User: A site on L-dopachrome isomerase from Gammaproteobacteria is made largely of loops, with backbone groups, nonpolar side chains and charges close together. How can an antibody Fv cover the greasy parts without leaving polar groups unpaired?

The target: MPYLKIQTNLPHDDNTRQNFLKKASAAVASELGKPESYVMVAFDPVIPMMFAGKDAPCAFMELKSIGLPESKTTALSKSLCNLIESELGIPSARSYIEFSDAPRAMWGWDRKTF

The starting Fv: VH: QVQLVQSGAEVKKPGSSVKVSCKASGGSSIDNIISWVRQAPGQGLEWMGWIVIAFGDTNYAQKFQGRVIITADESSNTAYMELNSLKSEDTAVYYCAKPGDDLDDDDNGYYFLILNIWGQGTMVTVSS VL: DIVLTQTPLSLPVSLGDQASISCRSSQSIVGLAGNNQLHWYLQKPGQSPKLLIYKASNRASGVPDRFSGSGSGTDFTLKISRVEAEDLGVYFCSQPDKQNRLTFGAGTKLELK

A model of the two together, with the target as the first chain:
């Protein structure tokens, strides 16, 4: 039940955003060892952002999931940073990722919780 | 613990099809990821594919691509495996299996391919 | 596709012997925490397979401590410290690939001499 959201100040055309979403969905499924049908990915509209006092390209990502242990976050950080750099041209050194582990009871789906 | 109950034994003619059912006796349909594994007499285990009951998405072993159709009915928490164009070498016991929730979850990667809950098996005999 | 090679294919033993079964994978598959994704099953005659060891070394619930798994990368071993009659049957290793497909080894039959 992973959810990945990306915010950035770097604009991209629709094809680039859609291609990234497709690759990110597959990458999250592979990295977490989950069926891709569990994965939701979202790309926010471009917004103004400042990192380290500069408005150069940057990103903030959130990866939330049921069962996301801390031991996995270093590898996930590498994979996601590689992906945004290769596909979006956003430097990994200007990208933050917040990881969140959710208890099953705090994750809703189809009018119920897990 | 969730239990998997399969449909009864079948005897089929070559060239026909068989559809085996596997009902999960609990768990949410999104947690019920059902693998199908077959075993010909005196032979090893062959993984055929899996389905996520809640979403109906599947993954098939290359050997069975084009001959196997795995489906689900979410409301009954049941998976189905249909094998087409049957041959005598398809004579086997067909198992369904799934991950249990009692596995160590400090690494969720590939957990749904750890098969610790198994159905009783369904014998399918293909003979003229 | 991953190839799993089990050796030996048949392992005759006397009760009380130590037994050792090997599984070699053509490709190393690890989870994000570095855990090897190699699992062991026992199938007793007339029964469904039963999980023994998951992620190379973790015993499934109810599995006696005479069973142990070891190995990393592509080479894995299942050991039984003292074989009992209830341990007789066929042992299978299994591993996923990166496309979330599963492969089983050909099996090792543990049988009395």

Advisor: We can take it swap by swap, comparing each trial with the parent, the best design so far. All structures and binding effects here are computed, not measured. Numbering is sequential along each chain, without an antibody scheme.

User: Would heavy-chain Asp107Tyr make a stronger or weaker binder?

Advisor: Stronger, by prediction, and it becomes the parent. In CDR-H3, aspartate forms a salt bridge with target Lys72. Tyrosine instead lies against target Met1, Ile66 and Arg104, and hydrogen-bonds to that arginine. A large ring with a polar tip probably suits this mixed surface well enough to repay the lost charge pair.

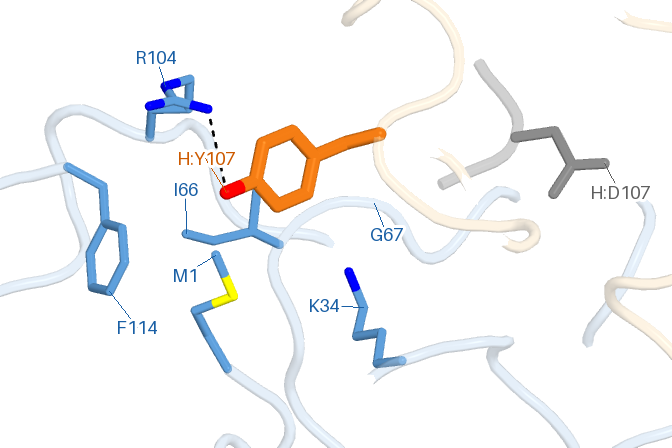
Heavy-chain Asp107Tyr, with the old binder overlaid on the new pose, shows the old side chain in gray, the new in orange, and target residues including Met1, Ile66 and Arg104 in blue. Throughout, dashed lines are the polar contacts of just the one model drawn; a bond that most other predictions lack is treated as absent in the text.

User: Is the heavy-chain Phe112Ser variant worse at binding than the parent?

Advisor: Yes, it is predicted to be far worse. This CDR-H3 phenylalanine rests against target Lys34 and Pro35. With serine, no reliable pose emerges, plausibly because a small polar group cannot replace the ring's broad face.

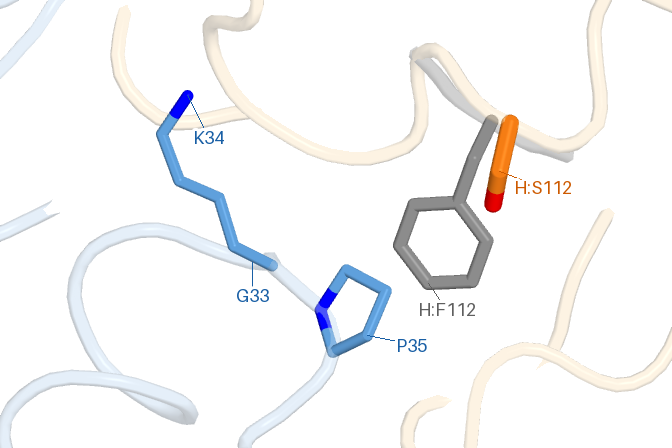
Heavy-chain Phe112Ser is shown with target Gly33, Lys34 and Pro35.

User: In which direction does heavy-chain Phe112Leu push binding?

Advisor: Downward, in the prediction. Leucine keeps target Pro35 but loses Lys34. Heavy-chain Tyr110 gains contact with target Leu32, while heavy-chain Tyr107 lets go of target Ile66 and Arg104. Being nonpolar seems insufficient here.

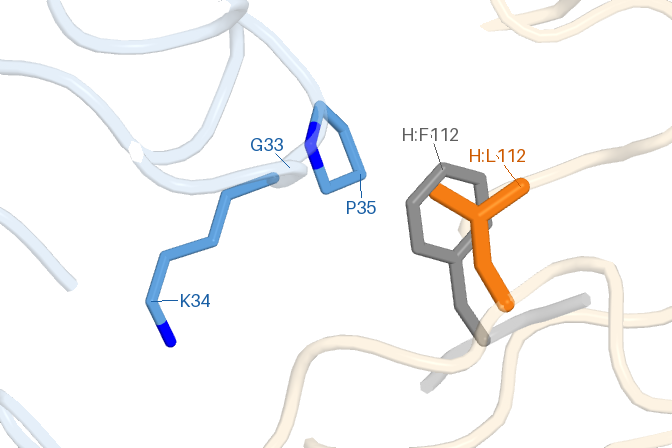
Heavy-chain Phe112Leu is shown with target Gly33, Lys34 and Pro35.

User: True or false: heavy-chain Gly109Ser with light-chain Asn100Gln would outperform the parent.

Advisor: True, the pair is predicted to bind better, and both swaps carry forward. Glycine's backbone hydrogen bond with target Leu32 goes, leaving serine just grazing target Leu32 and Gly33, and heavy-chain Asn108 loses target Gly67. In CDR-L3, glutamine keeps asparagine's hydrogen bond to the backbone of target Lys34. These contacts do not explain the gain, and neither swap can take the credit alone.

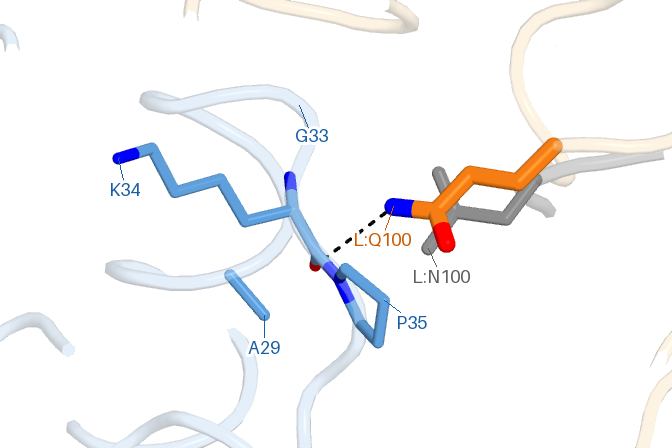
Light-chain Asn100Gln is shown with target Ala29, Gly33, Lys34 and Pro35.

User: With heavy-chain Ser109His, would you call the binder stronger or weaker?

Advisor: Weaker, as modelled. Where serine hardly meets the target, histidine sits against target Gly33 and hydrogen-bonds to its backbone. Heavy-chain Asp106 also gains a salt bridge with target Arg104. The added contacts leave the decline unexplained.

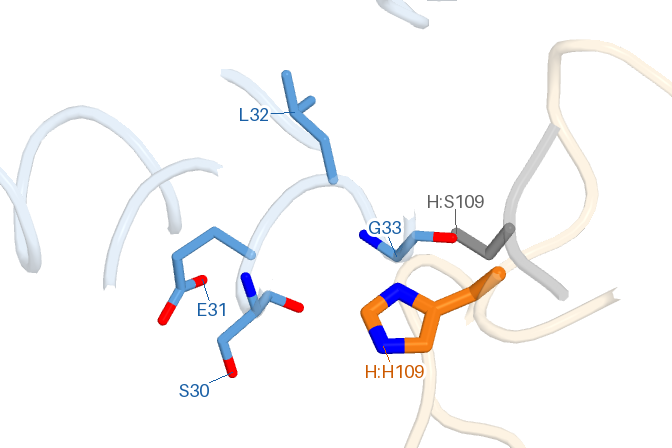
Heavy-chain Ser109His is shown with target Ser30, Glu31, Leu32 and Gly33.

User: Does heavy-chain Tyr107Asp with heavy-chain Ser109Asp bind worse than the parent?

Advisor: Yes, the prediction is far worse. In this parent, the tyrosine's backbone hydrogen-bonds to target Lys34, and the serine skims target Leu32 and Gly33. The variant cannot be placed with confidence. Extra negative charge may disturb an already acidic CDR-H3, though the two swaps cannot be judged separately.

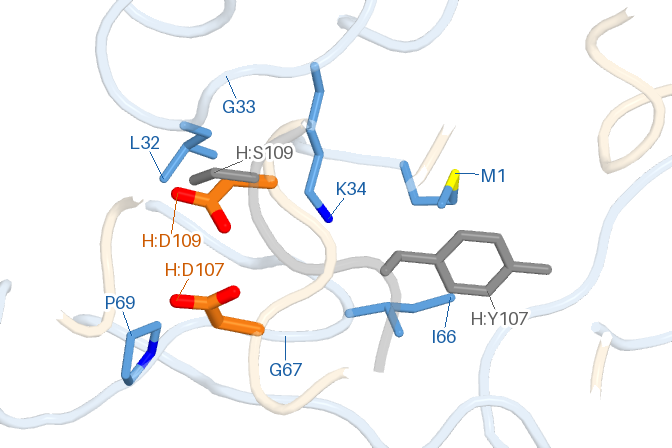
Heavy-chain Tyr107Asp and Ser109Asp are overlaid on the earlier design's pose, with target Met1, Leu32, Gly33, Lys34 and Ile66.

User: Which way does light-chain Leu32Trp move binding?

Advisor: Downward, by prediction. Both CDR-L1 residues touch target Leu32, Pro69 and Lys72, so the larger ring finds no new partner, although heavy-chain Asp106 gains a salt bridge with target Arg104. Tryptophan may fit less comfortably, but the contacts show no clear cause.

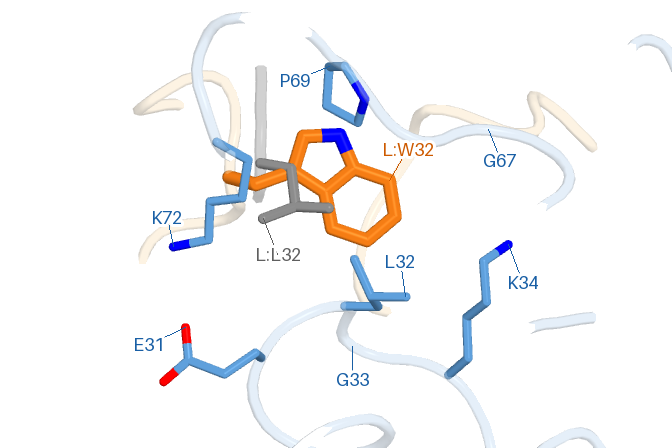
Light-chain Leu32Trp is shown with target Leu32, Pro69 and Lys72.

User: True or false: light-chain Gly31Ile would beat the parent.

Advisor: False, it is expected to underperform. Glycine only brushes target Lys72, and isoleucine only brushes target Ser30 and Glu31. Light-chain Leu32 trades target Pro69 for Glu31, and heavy-chain Tyr110 loses its backbone hydrogen bond with target Gly33. A branched residue may restrict a loop shape that glycine permits.

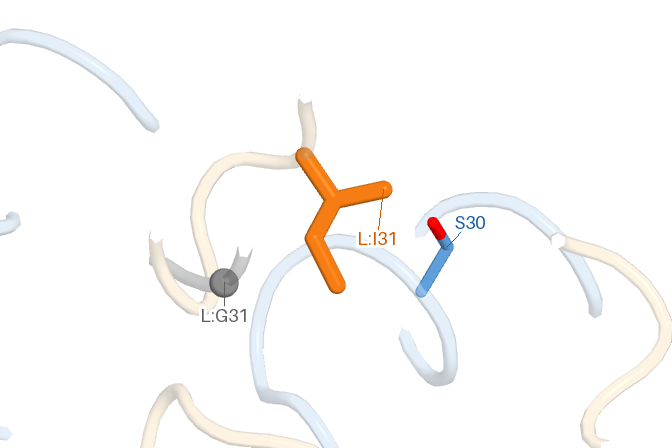
Light-chain Gly31Ile is shown with target Ser30, the old binder overlaid on the new pose.

User: Would light-chain Gln100His give a stronger or weaker binder?

Advisor: Much weaker, by prediction. Glutamine hydrogen-bonds to the backbone of target Lys34, whereas the histidine variant has no dependable pose. A rigid ring may be unable to put a donor where the flexible amide does.

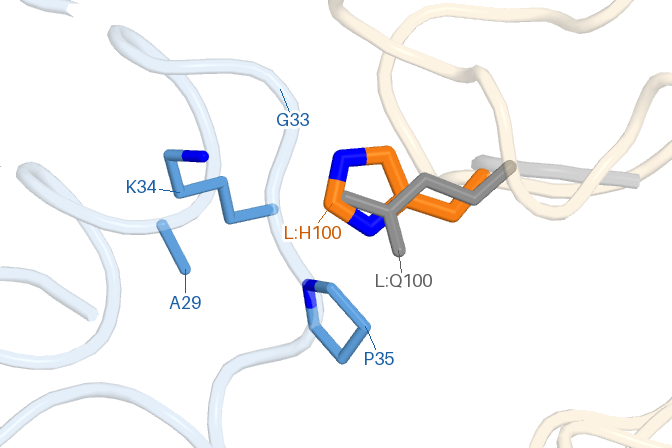
Light-chain Gln100His is shown with target Ala29, Gly33, Lys34 and Pro35.

User: Is light-chain Gln100Asp worse than the parent?

Advisor: Yes, its computed binding is far worse. Aspartate holds no lasting target contact, the pose shifts, and light-chain Leu32 loses target Pro69. Unlike asparagine and glutamine, a carboxylate cannot donate a hydrogen bond, which is probably what the backbone of target Lys34 needs.

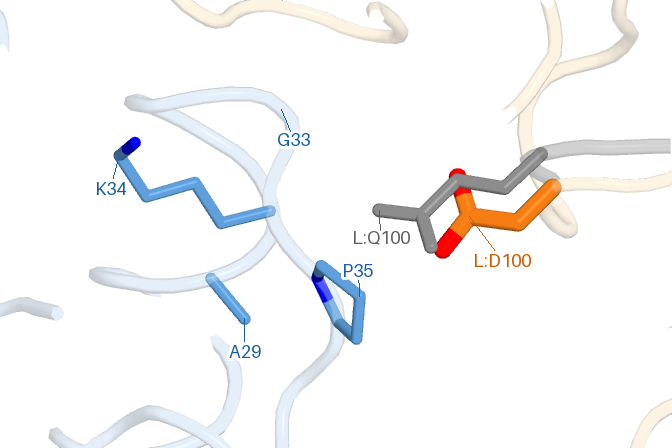
Light-chain Gln100Asp is shown with target Ala29, Gly33, Lys34 and Pro35.

User: In which direction does heavy-chain Ile30Arg push binding?

Advisor: Downward, as modelled. This CDR-H1 isoleucine nestles against target Tyr38, Trp109 and Phe114, its backbone hydrogen-bonding to Tyr38. Arginine keeps target Trp109 and Phe114, bonds to the Trp109 backbone, touches Lys112 and forms a salt bridge with Asp110, but leaves Tyr38. Other heavy-chain contacts appear, while light-chain Leu32 loses target Leu32 and Pro69. The new polar links apparently do not repay the lost nonpolar fit.

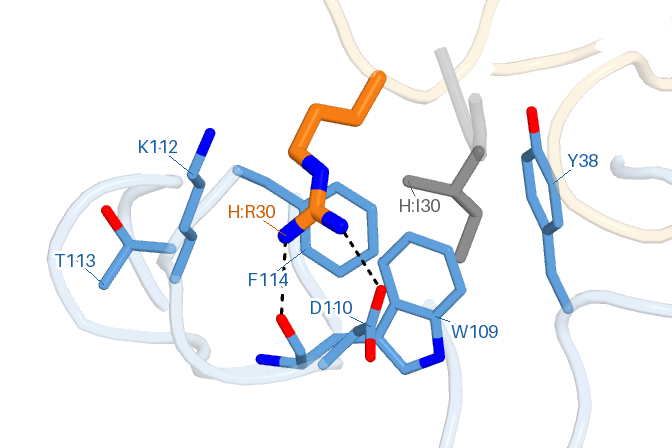
Heavy-chain Ile30Arg is shown with target Tyr38, Trp109, Asp110, Lys112 and Phe114.

User: True or false: light-chain Leu32Pro would outperform the parent.

Advisor: False, it is predicted to bind less well. Proline keeps target Pro69 and Lys72, and its backbone bonds to target Ser71, but it misses target Leu32. The backbone bond between heavy-chain Tyr110 and target Gly33 also disappears. Proline may be too short or too constraining.

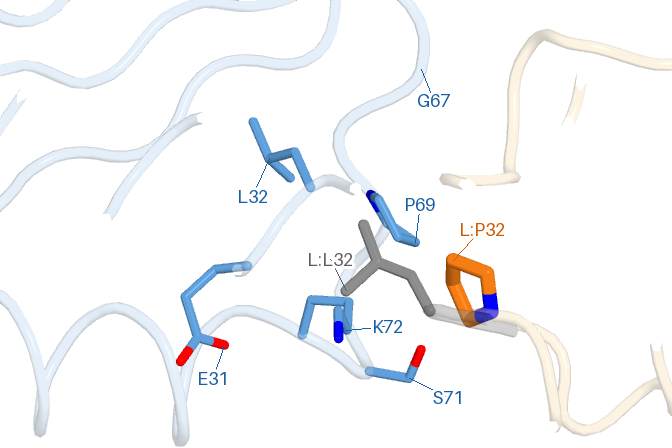
Light-chain Leu32Pro is shown with target Leu32, Pro69, Ser71 and Lys72.

User: If heavy-chain Tyr111Pro were made, would binding be stronger or weaker?

Advisor: Far weaker, in the prediction. The tyrosine scarcely reaches target Tyr38, yet proline leaves no trustworthy pose. Since proline restricts the backbone and removes its amide hydrogen, distortion of CDR-H3 is a likelier cause than lost contact.

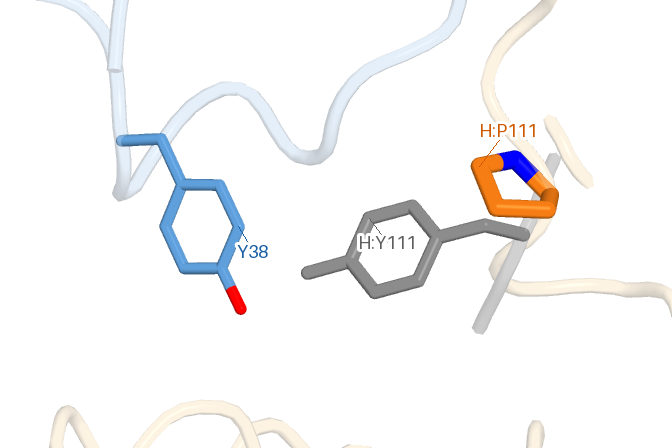
Heavy-chain Tyr111Pro is shown with target Tyr38.

User: Is heavy-chain Tyr107Gln with heavy-chain Phe112Tyr worse than the parent?

Advisor: Yes, it is modelled as worse. Position 107 loses its backbone hydrogen bond to target Lys34 and finds no stable replacement, while the ring at 112 still meets target Pro35. That casts suspicion on the glutamine, but the added hydroxyl could also carry a cost.

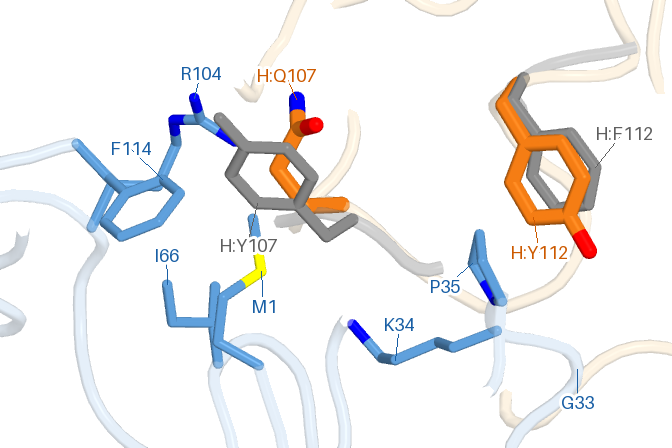
Heavy-chain Tyr107Gln and Phe112Tyr are shown with target Met1, Lys34, Pro35, Ile66 and Arg104.

User: Which way does heavy-chain Val52Asn move binding?

Advisor: Upward, by prediction, and the variant becomes the parent. In CDR-H2, valine touches target Pro35, whereas asparagine hydrogen-bonds to target Ser37. Heavy-chain Ile33 now meets that proline, and heavy-chain Tyr111 reaches target Met1. Heavy-chain Asp31 loses its salt bridge with target Arg104, and heavy-chain Asp57 sits less closely against target Ser37. The benefit may come from pairing the serine while the proline stays covered.

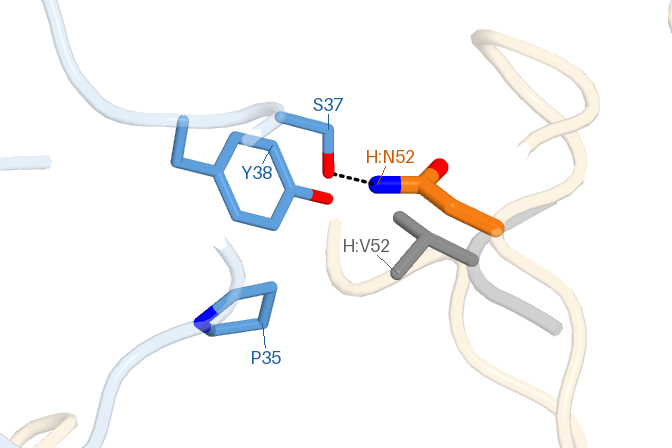
Heavy-chain Val52Asn is shown with target Pro35, Ser37 and Tyr38.

User: True or false: heavy-chain Phe112Ile would bind better than the parent.

Advisor: False, it is predicted to fall far short. Like leucine, isoleucine keeps target Pro35 and loses Lys34. Heavy-chain Tyr107 moves from target Met1 to Gly67 and Pro69, heavy-chain Asn52 loses its bond to target Ser37, and heavy-chain Ile33 leaves target Pro35. The flat ring may help seat several loops at once.

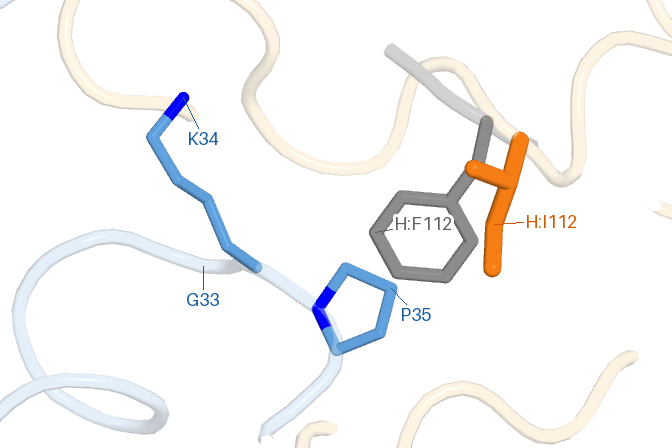
Heavy-chain Phe112Ile is shown with target Gly33, Lys34 and Pro35.

User: Which design comes out best overall?

Advisor: The one carrying heavy-chain Val52Asn, Asp107Tyr and Gly109Ser with light-chain Asn100Gln. It is predicted to bind far better than the start, with moderate confidence in its interface.

Its sequence: VH: QVQLVQSGAEVKKPGSSVKVSCKASGGSSIDNIISWVRQAPGQGLEWMGWINIAFGDTNYAQKFQGRVIITADESSNTAYMELNSLKSEDTAVYYCAKPGDDLDDDYNSYYFLILNIWGQGTMVTVSS VL: DIVLTQTPLSLPVSLGDQASISCRSSQSIVGLAGNNQLHWYLQKPGQSPKLLIYKASNRASGVPDRFSGSGSGTDFTLKISRVEAEDLGVYFCSQPDKQQRLTFGAGTKLELK

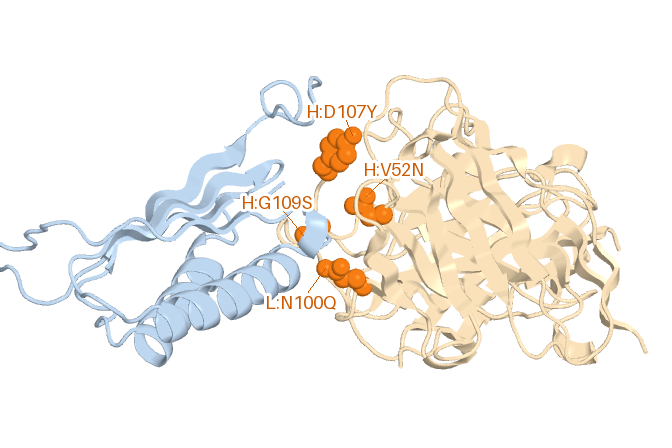
The whole final complex shows the target in pale blue and the binder in pale orange, with side chains that differ from the start as orange spheres.

User: What does this target want from a binder?

Advisor: The predictions favor aromatic rings in CDR-H3: heavy-chain Phe112 against target Lys34 and Pro35, and heavy-chain Tyr107 against target Met1, Ile66, Arg104 and Phe114. They favor medium-sized aliphatic side chains at heavy-chain Ile30, beside target Trp109 and Phe114, and at light-chain Leu32, beside target Leu32, Pro69, Lys72 and Leu76.

Neutral polar side chains supply hydrogen bonds: heavy-chain Asn52 to target Ser37, light-chain Gln100 to the backbone of target Lys34 and, in the final model, heavy-chain Ser109 to the backbone of target Leu32.

In the heavy chain, the predictions argue against losing the ring at 112, proline at 111, histidine at 109, paired aspartates at 107 and 109, and arginine at 30. In the light chain, they disfavor isoleucine at 31, tryptophan or proline at 32, and histidine or aspartate at 100.